Scientist: The target is TsaE, a tRNA threonylcarbamoyladenosine biosynthesis protein from FCB group bacteria. Its site combines loops, a strand and a helical patch, and the design is a 94-residue minibinder.

Target sequence: MSNRTITRVSSSPDQTHGFGRDLAAQIEPGDCVALTGDLGSGKTCFVQGVCAGLNVTDYVTSPTFVIVNEYEGVSPDGKQMPVYHFDLYRLGSPDELYEIGCDDLFYGEGVCLIEWADLGGDLIPDHAIDVHFVHVGEMVRNLTIES

Starting binder: QRRRRSSSAYEGLSLEQLQSHVSRVLSRIREFVEANPNVSARERRLYLMMRYDFERNIEDREYLRGFLEYLDRDLEGDLGRIAAATVDEILAER

This is the structural model for those sequences.
Amino acid sequence: MSNRTITRVSSSPDQTHGFGRDLAAQIEPGDCVALTGDLGSGKTCFVQGVCAGLNVTDYVTSPTFVIVNEYEGVSPDGKQMPVYHFDLYRLGSPDELYEIGCDDLFYGEGVCLIEWADLGGDLIPDHAIDVHFVHVGEMVRNLTIES
Amino acid sequence: QRRRRSSSAYEGLSLEQLQSHVSRVLSRIREFVEANPNVSARERRLYLMMRYDFERNIEDREYLRGFLEYLDRDLEGDLGRIAAATVDEILAER
Repeated sequence: MSNRTITRVSSSPDQTHGFGRDLAAQIEPGDCVALTGDLGSGKTCFVQGVCAGLNVTDYVTSPTFVIVNEYEGVSPDGKQMPVYHFDLYRLGSPDELYEIGCDDLFYGEGVCLIEWADLGGDLIPDHAIDVHFVHVGEMVRNLTIES
Repeated sequence: QRRRRSSSAYEGLSLEQLQSHVSRVLSRIREFVEANPNVSARERRLYLMMRYDFERNIEDREYLRGFLEYLDRDLEGDLGRIAAATVDEILAER
């Protein structure tokens, strides 16, 4: 089975948001999106775009005081589903993910959008769509999407 | 819908006060989660996440001030109701 790799170049937050909205059109219940890249690379903006494309009406922000926020969204084929936005930046170890039962979310019926996914270690599903952000200029980012 | 309290209500609290206040709110939430057989997996997970985050940031005064505000204003459902009521008690005791 061949992997599909797509590269996008963003020169603004609006473009990054738009790429997130574009990905949402391909998302199905149970999918995970694993986001990696440095601070300020656009991960949260991309997540906001995905959430907008999944008809999340809440104000989407990176979780604070918890590592996951839960929203209600709608898949491209019209099914209601939970949307889980993880930010693993402050994660102490992958064992914390296991202890809070996040595997039930990763392998469940909702959509998981996981910022700083590399900090989740082996708990991040192998089937996740990987989105890697690289700074290539002051306002310019490369996004590599592997599904 | 809960009335939002001004963020100035939390200003001037010392690190020790914030540690005590957040700990008290989390203890009330723990009691609910442990005593109530109908607590959802989501509610148990929220409590655990908040406990870990509190422990990680126990020495950060500004973080704990924001946490107390989150517990008072932004946590939803039964846990939010318990948290807000506990913050009300704490502030009334001044």

How do they meet?

Colleague: Binder helix 3 lies across the target's Phe65 to Val68 stretch and Ile100, with salt bridges to Glu70 and Glu96. Helix 4 gathers aromatic rings around target Phe65. All structures and outcomes here are computed predictions, not measurements.

Scientist: Does M49Q make a stronger binder, a weaker one, or no change?

Colleague: Stronger, by prediction. Met49 in binder helix 3 rests against target Val66, Ile67, Val68 and Ile100. Glutamine keeps most of that contact and adds hydrogen bonds to the backbone of Ile67 and Val68, which probably explains the gain. This candidate becomes the running best.

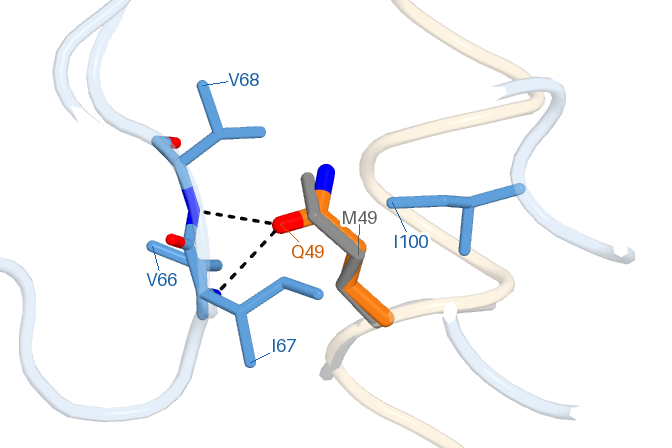
M49Q is shown with the old side chain gray, the new one orange, and target Val66, Ile67, Val68 and Ile100 blue. Throughout, dashed lines are the polar contacts of just the one model drawn; the text follows the consensus of the predictions, so the two can differ.

Scientist: Is binding worse or better with M50R and G66L together?

Colleague: Predicted binding is far worse. Binder Met50 in helix 3 grazes target Phe65 and Val66, and binder Gly66 in helix 4 just reaches that phenylalanine. The candidate cannot be placed reliably, so contacts cannot tell us which substitution is responsible.

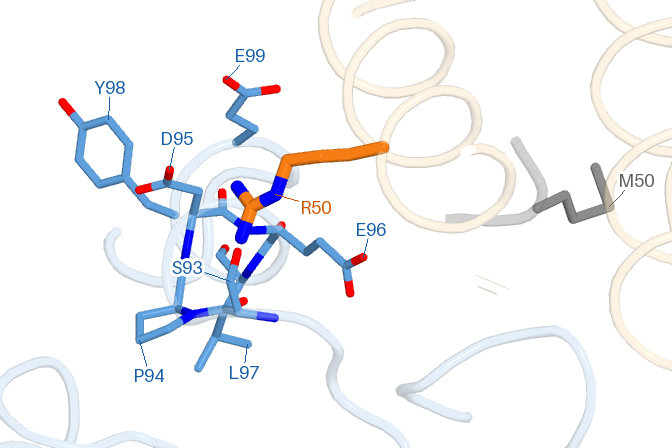
M50R is overlaid on the earlier design's pose, with target Ser93 through Glu99.

Scientist: Would you label I29L with D53S a gain, a loss or neutral?

Colleague: A predicted gain, and both carry forward. Binder position 29, in helix 2, has no steady target contact either way. In helix 3, Ser53 touches target Phe65 as aspartate does, but also hydrogen-bonds to its backbone, while binder Tyr63 gains a bond to the backbone of target Thr64. Removing a charge beside a hydrophobic loop may help, though neither substitution is tested alone.

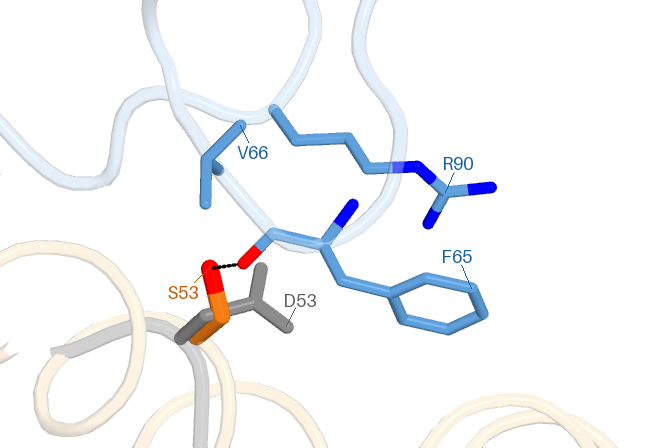
D53S is shown with target Phe65, Val66 and Arg90.

Scientist: Where does Q49Y with Y70I belong: stronger, weaker or unchanged?

Colleague: Much weaker in the prediction. The substitutions remove the binder's Gln49 amide, which bonds to the target backbone, and its Tyr70 ring in helix 4, which leans on target Phe65. Either could matter, but no dependable bound arrangement emerges to inspect.

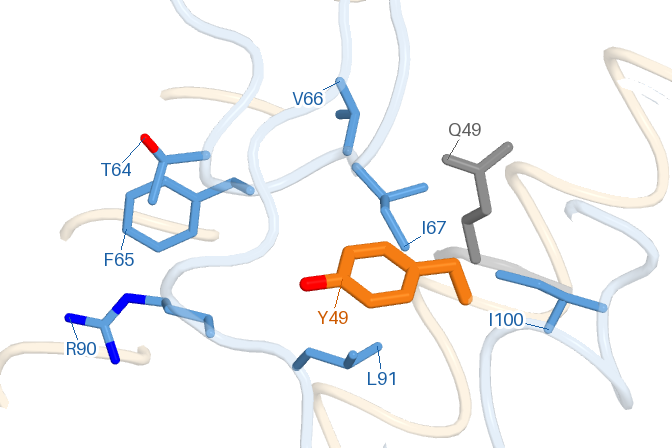
Q49Y is shown with target Thr64 through Ile67, Arg90, Leu91 and Ile100.

Scientist: And Q49W alone, worse or better?

Colleague: Far worse, as modelled. Tryptophan reaches target Arg90 and Leu91 but loses glutamine's backbone hydrogen bonds. Binder Ser53 and Tyr63 lose theirs too, suggesting that the bulky ring disturbs the fit along the loop.

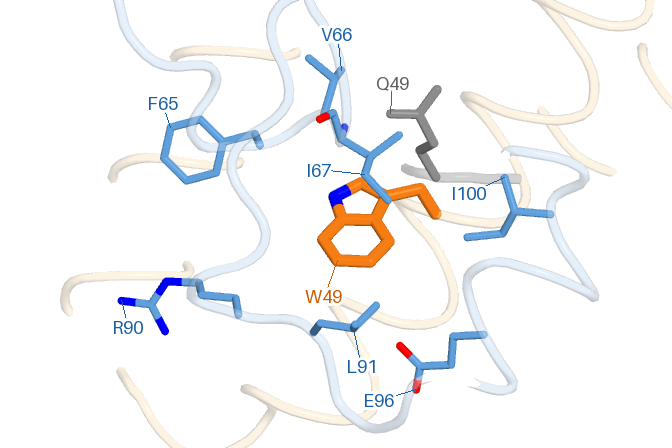
Q49W appears among target Phe65, Val66, Ile67, Arg90, Leu91 and Ile100.

Scientist: Is G66L by itself a gain, a loss or neutral?

Colleague: A computed loss. Leucine presses against target Phe65, which glycine only brushes, so added contact is no guarantee of improvement. Space there may be tight. The loss is milder than with M50R included, suggesting that the arginine does further harm.

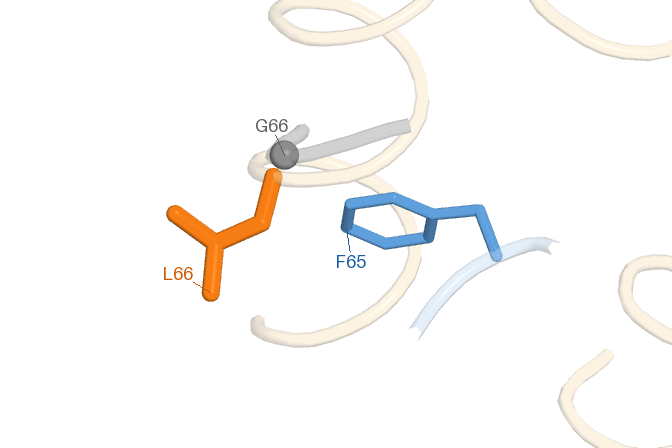
G66L is shown beside target Phe65.

Scientist: How would you sort R42N with S53Y?

Colleague: As a much weaker predicted binder. In helix 3, Arg42's salt bridge to target Glu70 gives way to a hydrogen bond from asparagine, and binder Arg45 loses its bridge there too. Tyr53 gives up serine's backbone bond while spreading onto target Val66, Ile67 and Arg90. Lost charge pairing, crowding or both could be responsible.

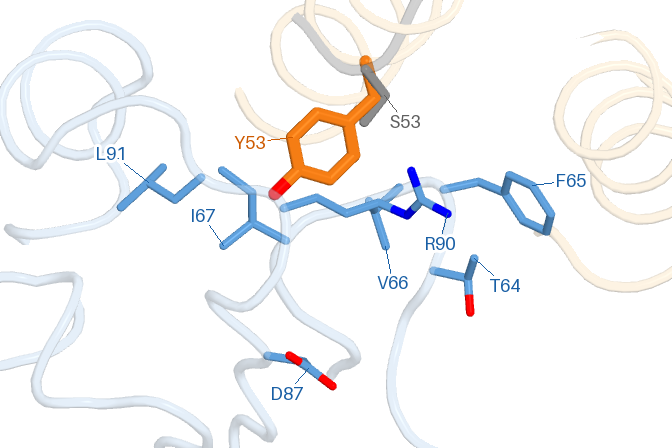
S53Y is shown with target Thr64 through Ile67, Asp87, Arg90 and Leu91.

Scientist: Is binding worse or better with Q49L and G66K?

Colleague: It is expected to be far worse. Leucine keeps contact with target Val66, Ile67 and Ile100, but its side chain cannot hydrogen-bond. Lysine puts bulk against target Phe65, as G66L does. Both may contribute.

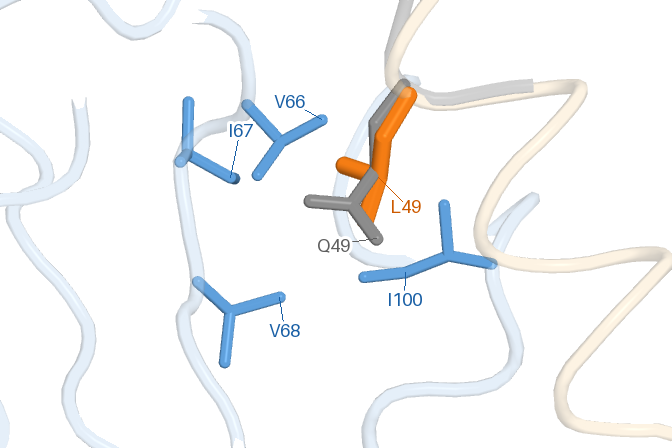
Q49L appears beside target Val66, Ile67, Val68 and Ile100.

Scientist: What label does R61K get?

Colleague: Neutral for predicted binding, so the running best stays. Neither side chain at this helix 4 position holds a steady target contact, and the positive charge is preserved.

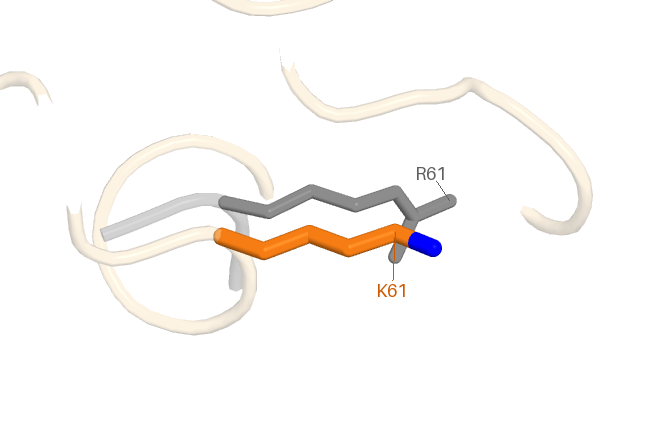
R61K is shown with no target residue near enough to draw.

Scientist: Stronger, weaker or no change for Y52K?

Colleague: Weaker, by prediction. Tyr52 in binder helix 3 lies against target Glu96, Glu99 and Ile100 and hydrogen-bonds to Glu99. Lysine offers only a salt bridge to Glu99, which apparently does not repay the lost packing.

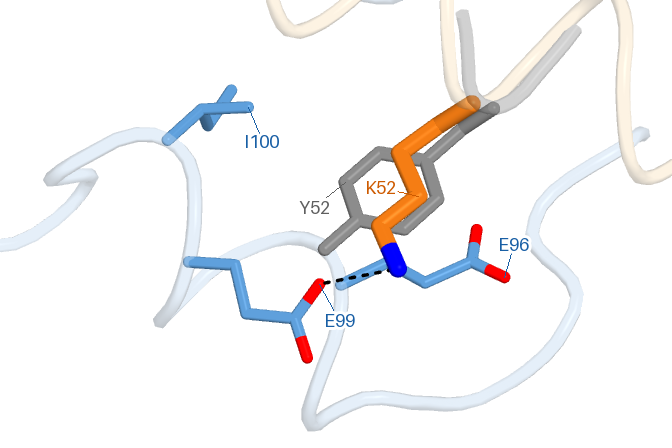
Y52K is shown with target Glu96, Glu99 and Ile100.

Scientist: Is Y63F worse or better?

Colleague: Neither; modelled binding is about the same, and tyrosine stays. Phenylalanine at this helix 4 position still meets target Phe65 and Arg90 but lacks the hydroxyl that bonds to Thr64's backbone. Binder Gln49 also loses its packing against target Ile67. Those interactions seem dispensable here.

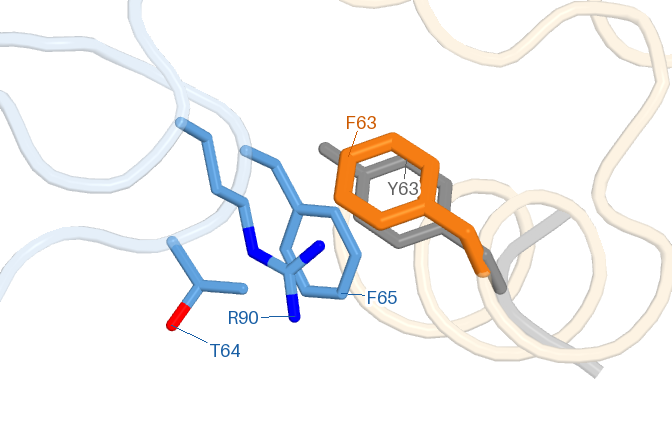
Y63F appears with target Thr64, Phe65 and Arg90.

Scientist: Gain, loss or neutral for R56K?

Colleague: A predicted loss. Lysine at this helix 3 position keeps the salt bridge to target Glu96 but drops arginine's hydrogen bond to the backbone of target Arg90. Binder Arg45 and Gln49 also lose some packing. Arginine's longer, branched shape may offer something that charge alone does not.

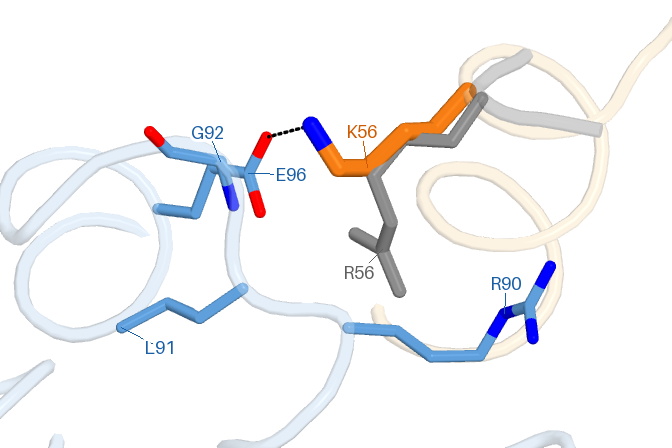
R56K is shown with target Arg90, Leu91, Gly92 and Glu96.

Scientist: Does Q49V count as stronger, weaker or unchanged?

Colleague: Much weaker, as computed. Valine still touches target Val66, Ile67 and Ile100, but the backbone hydrogen bonds vanish. Binder Arg45 loses its Glu70 bridge and Arg56 its backbone bond, although binder Met50 and Tyr70 gain contact with target Val66. Like the other variants at binder position 49, this suggests that hydrophobic contact cannot replace the amide.

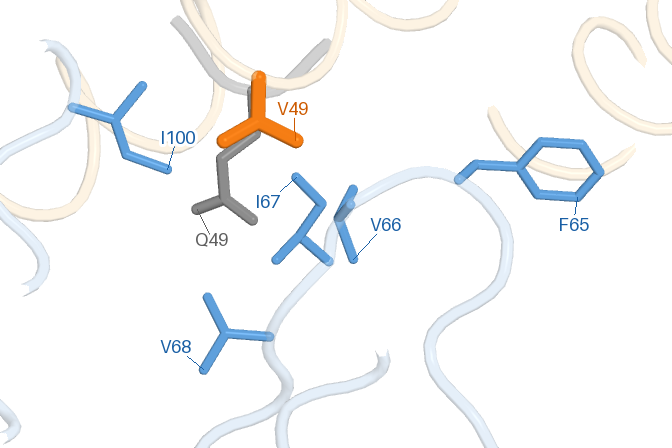
Q49V appears with target Phe65 through Val68 and Ile100.

Scientist: Is binding worse or better with S53L?

Colleague: Better in the prediction, making this the running best. Leucine gives up serine's backbone bond but extends from target Phe65 to Val66, Ile67 and Arg90. Binder Arg45, Tyr63 and Tyr70 gain packing, while Tyr52 loses contact with target Glu99 and binder Arg56 loses its backbone bond. Filling this largely hydrophobic space probably outweighs those losses. Tyrosine reaches the same residues, so that candidate's setback may reflect ring size or the accompanying R42N.

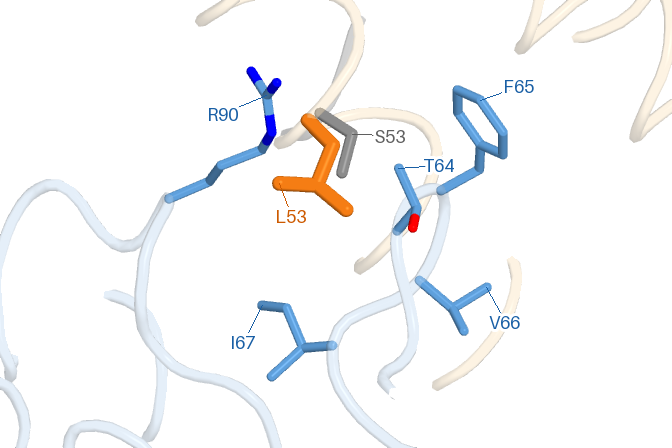
S53L is shown with target Thr64 through Ile67 and Arg90.

Scientist: How would you label Y52L?

Colleague: Neutral, as modelled, and it is not carried forward. In this running best, binder Tyr52 touches only target Glu96. Leucine keeps that contact and adds Ile100, while binder Arg45 loses its own contact with Ile100, plausibly an even trade.

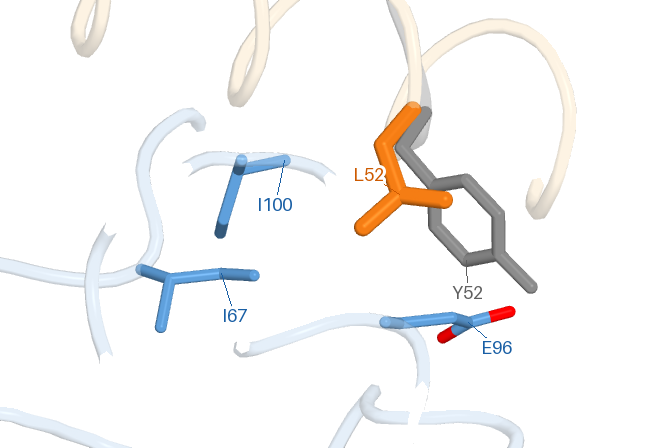
Y52L appears beside target Ile67, Glu96 and Ile100.

Scientist: Which candidate is best overall?

Colleague: The one carrying I29L, M49Q and D53L relative to the start. Its predicted binding is far better, with a confidently modelled interface.

Final binder: QRRRRSSSAYEGLSLEQLQSHVSRVLSRLREFVEANPNVSARERRLYLQMRYLFERNIEDREYLRGFLEYLDRDLEGDLGRIAAATVDEILAER

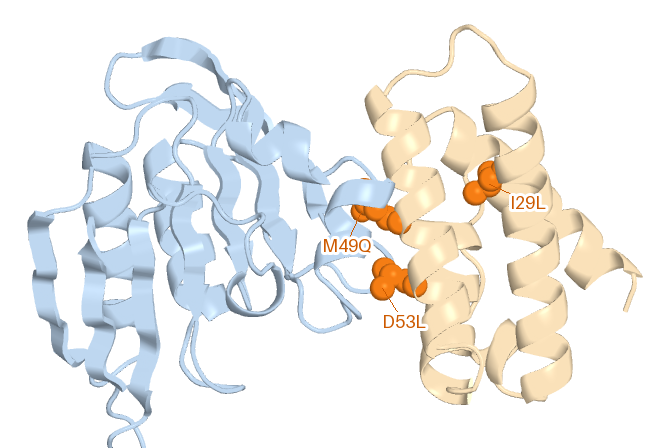
The final complex shows the target in pale blue and the binder in pale orange, with side chains that differ from the start as orange spheres.

Scientist: What does this target want from a binder?

Colleague: The predictions favor glutamine at binder position 49, bonding to the backbone of target Ile67 and Val68, and leucine at 53, nestled against the Phe65 loop. Around them, the favored binder keeps Arg42 and Arg45 facing target Glu70, and arginine rather than lysine at 56 facing Glu96. Its aromatic rings at 63, 67 and 70 surround target Phe65, though the need for each ring is not isolated. Binder position 63 tolerates phenylalanine, and 52 accepts tyrosine or leucine.

The predictions argue against hydrophobic or aromatic replacements at binder position 49, lysine at 52 and bulk in place of the binder's Gly66. M50R, Y70I, R42N and S53Y also warrant caution, although each appears only alongside another substitution.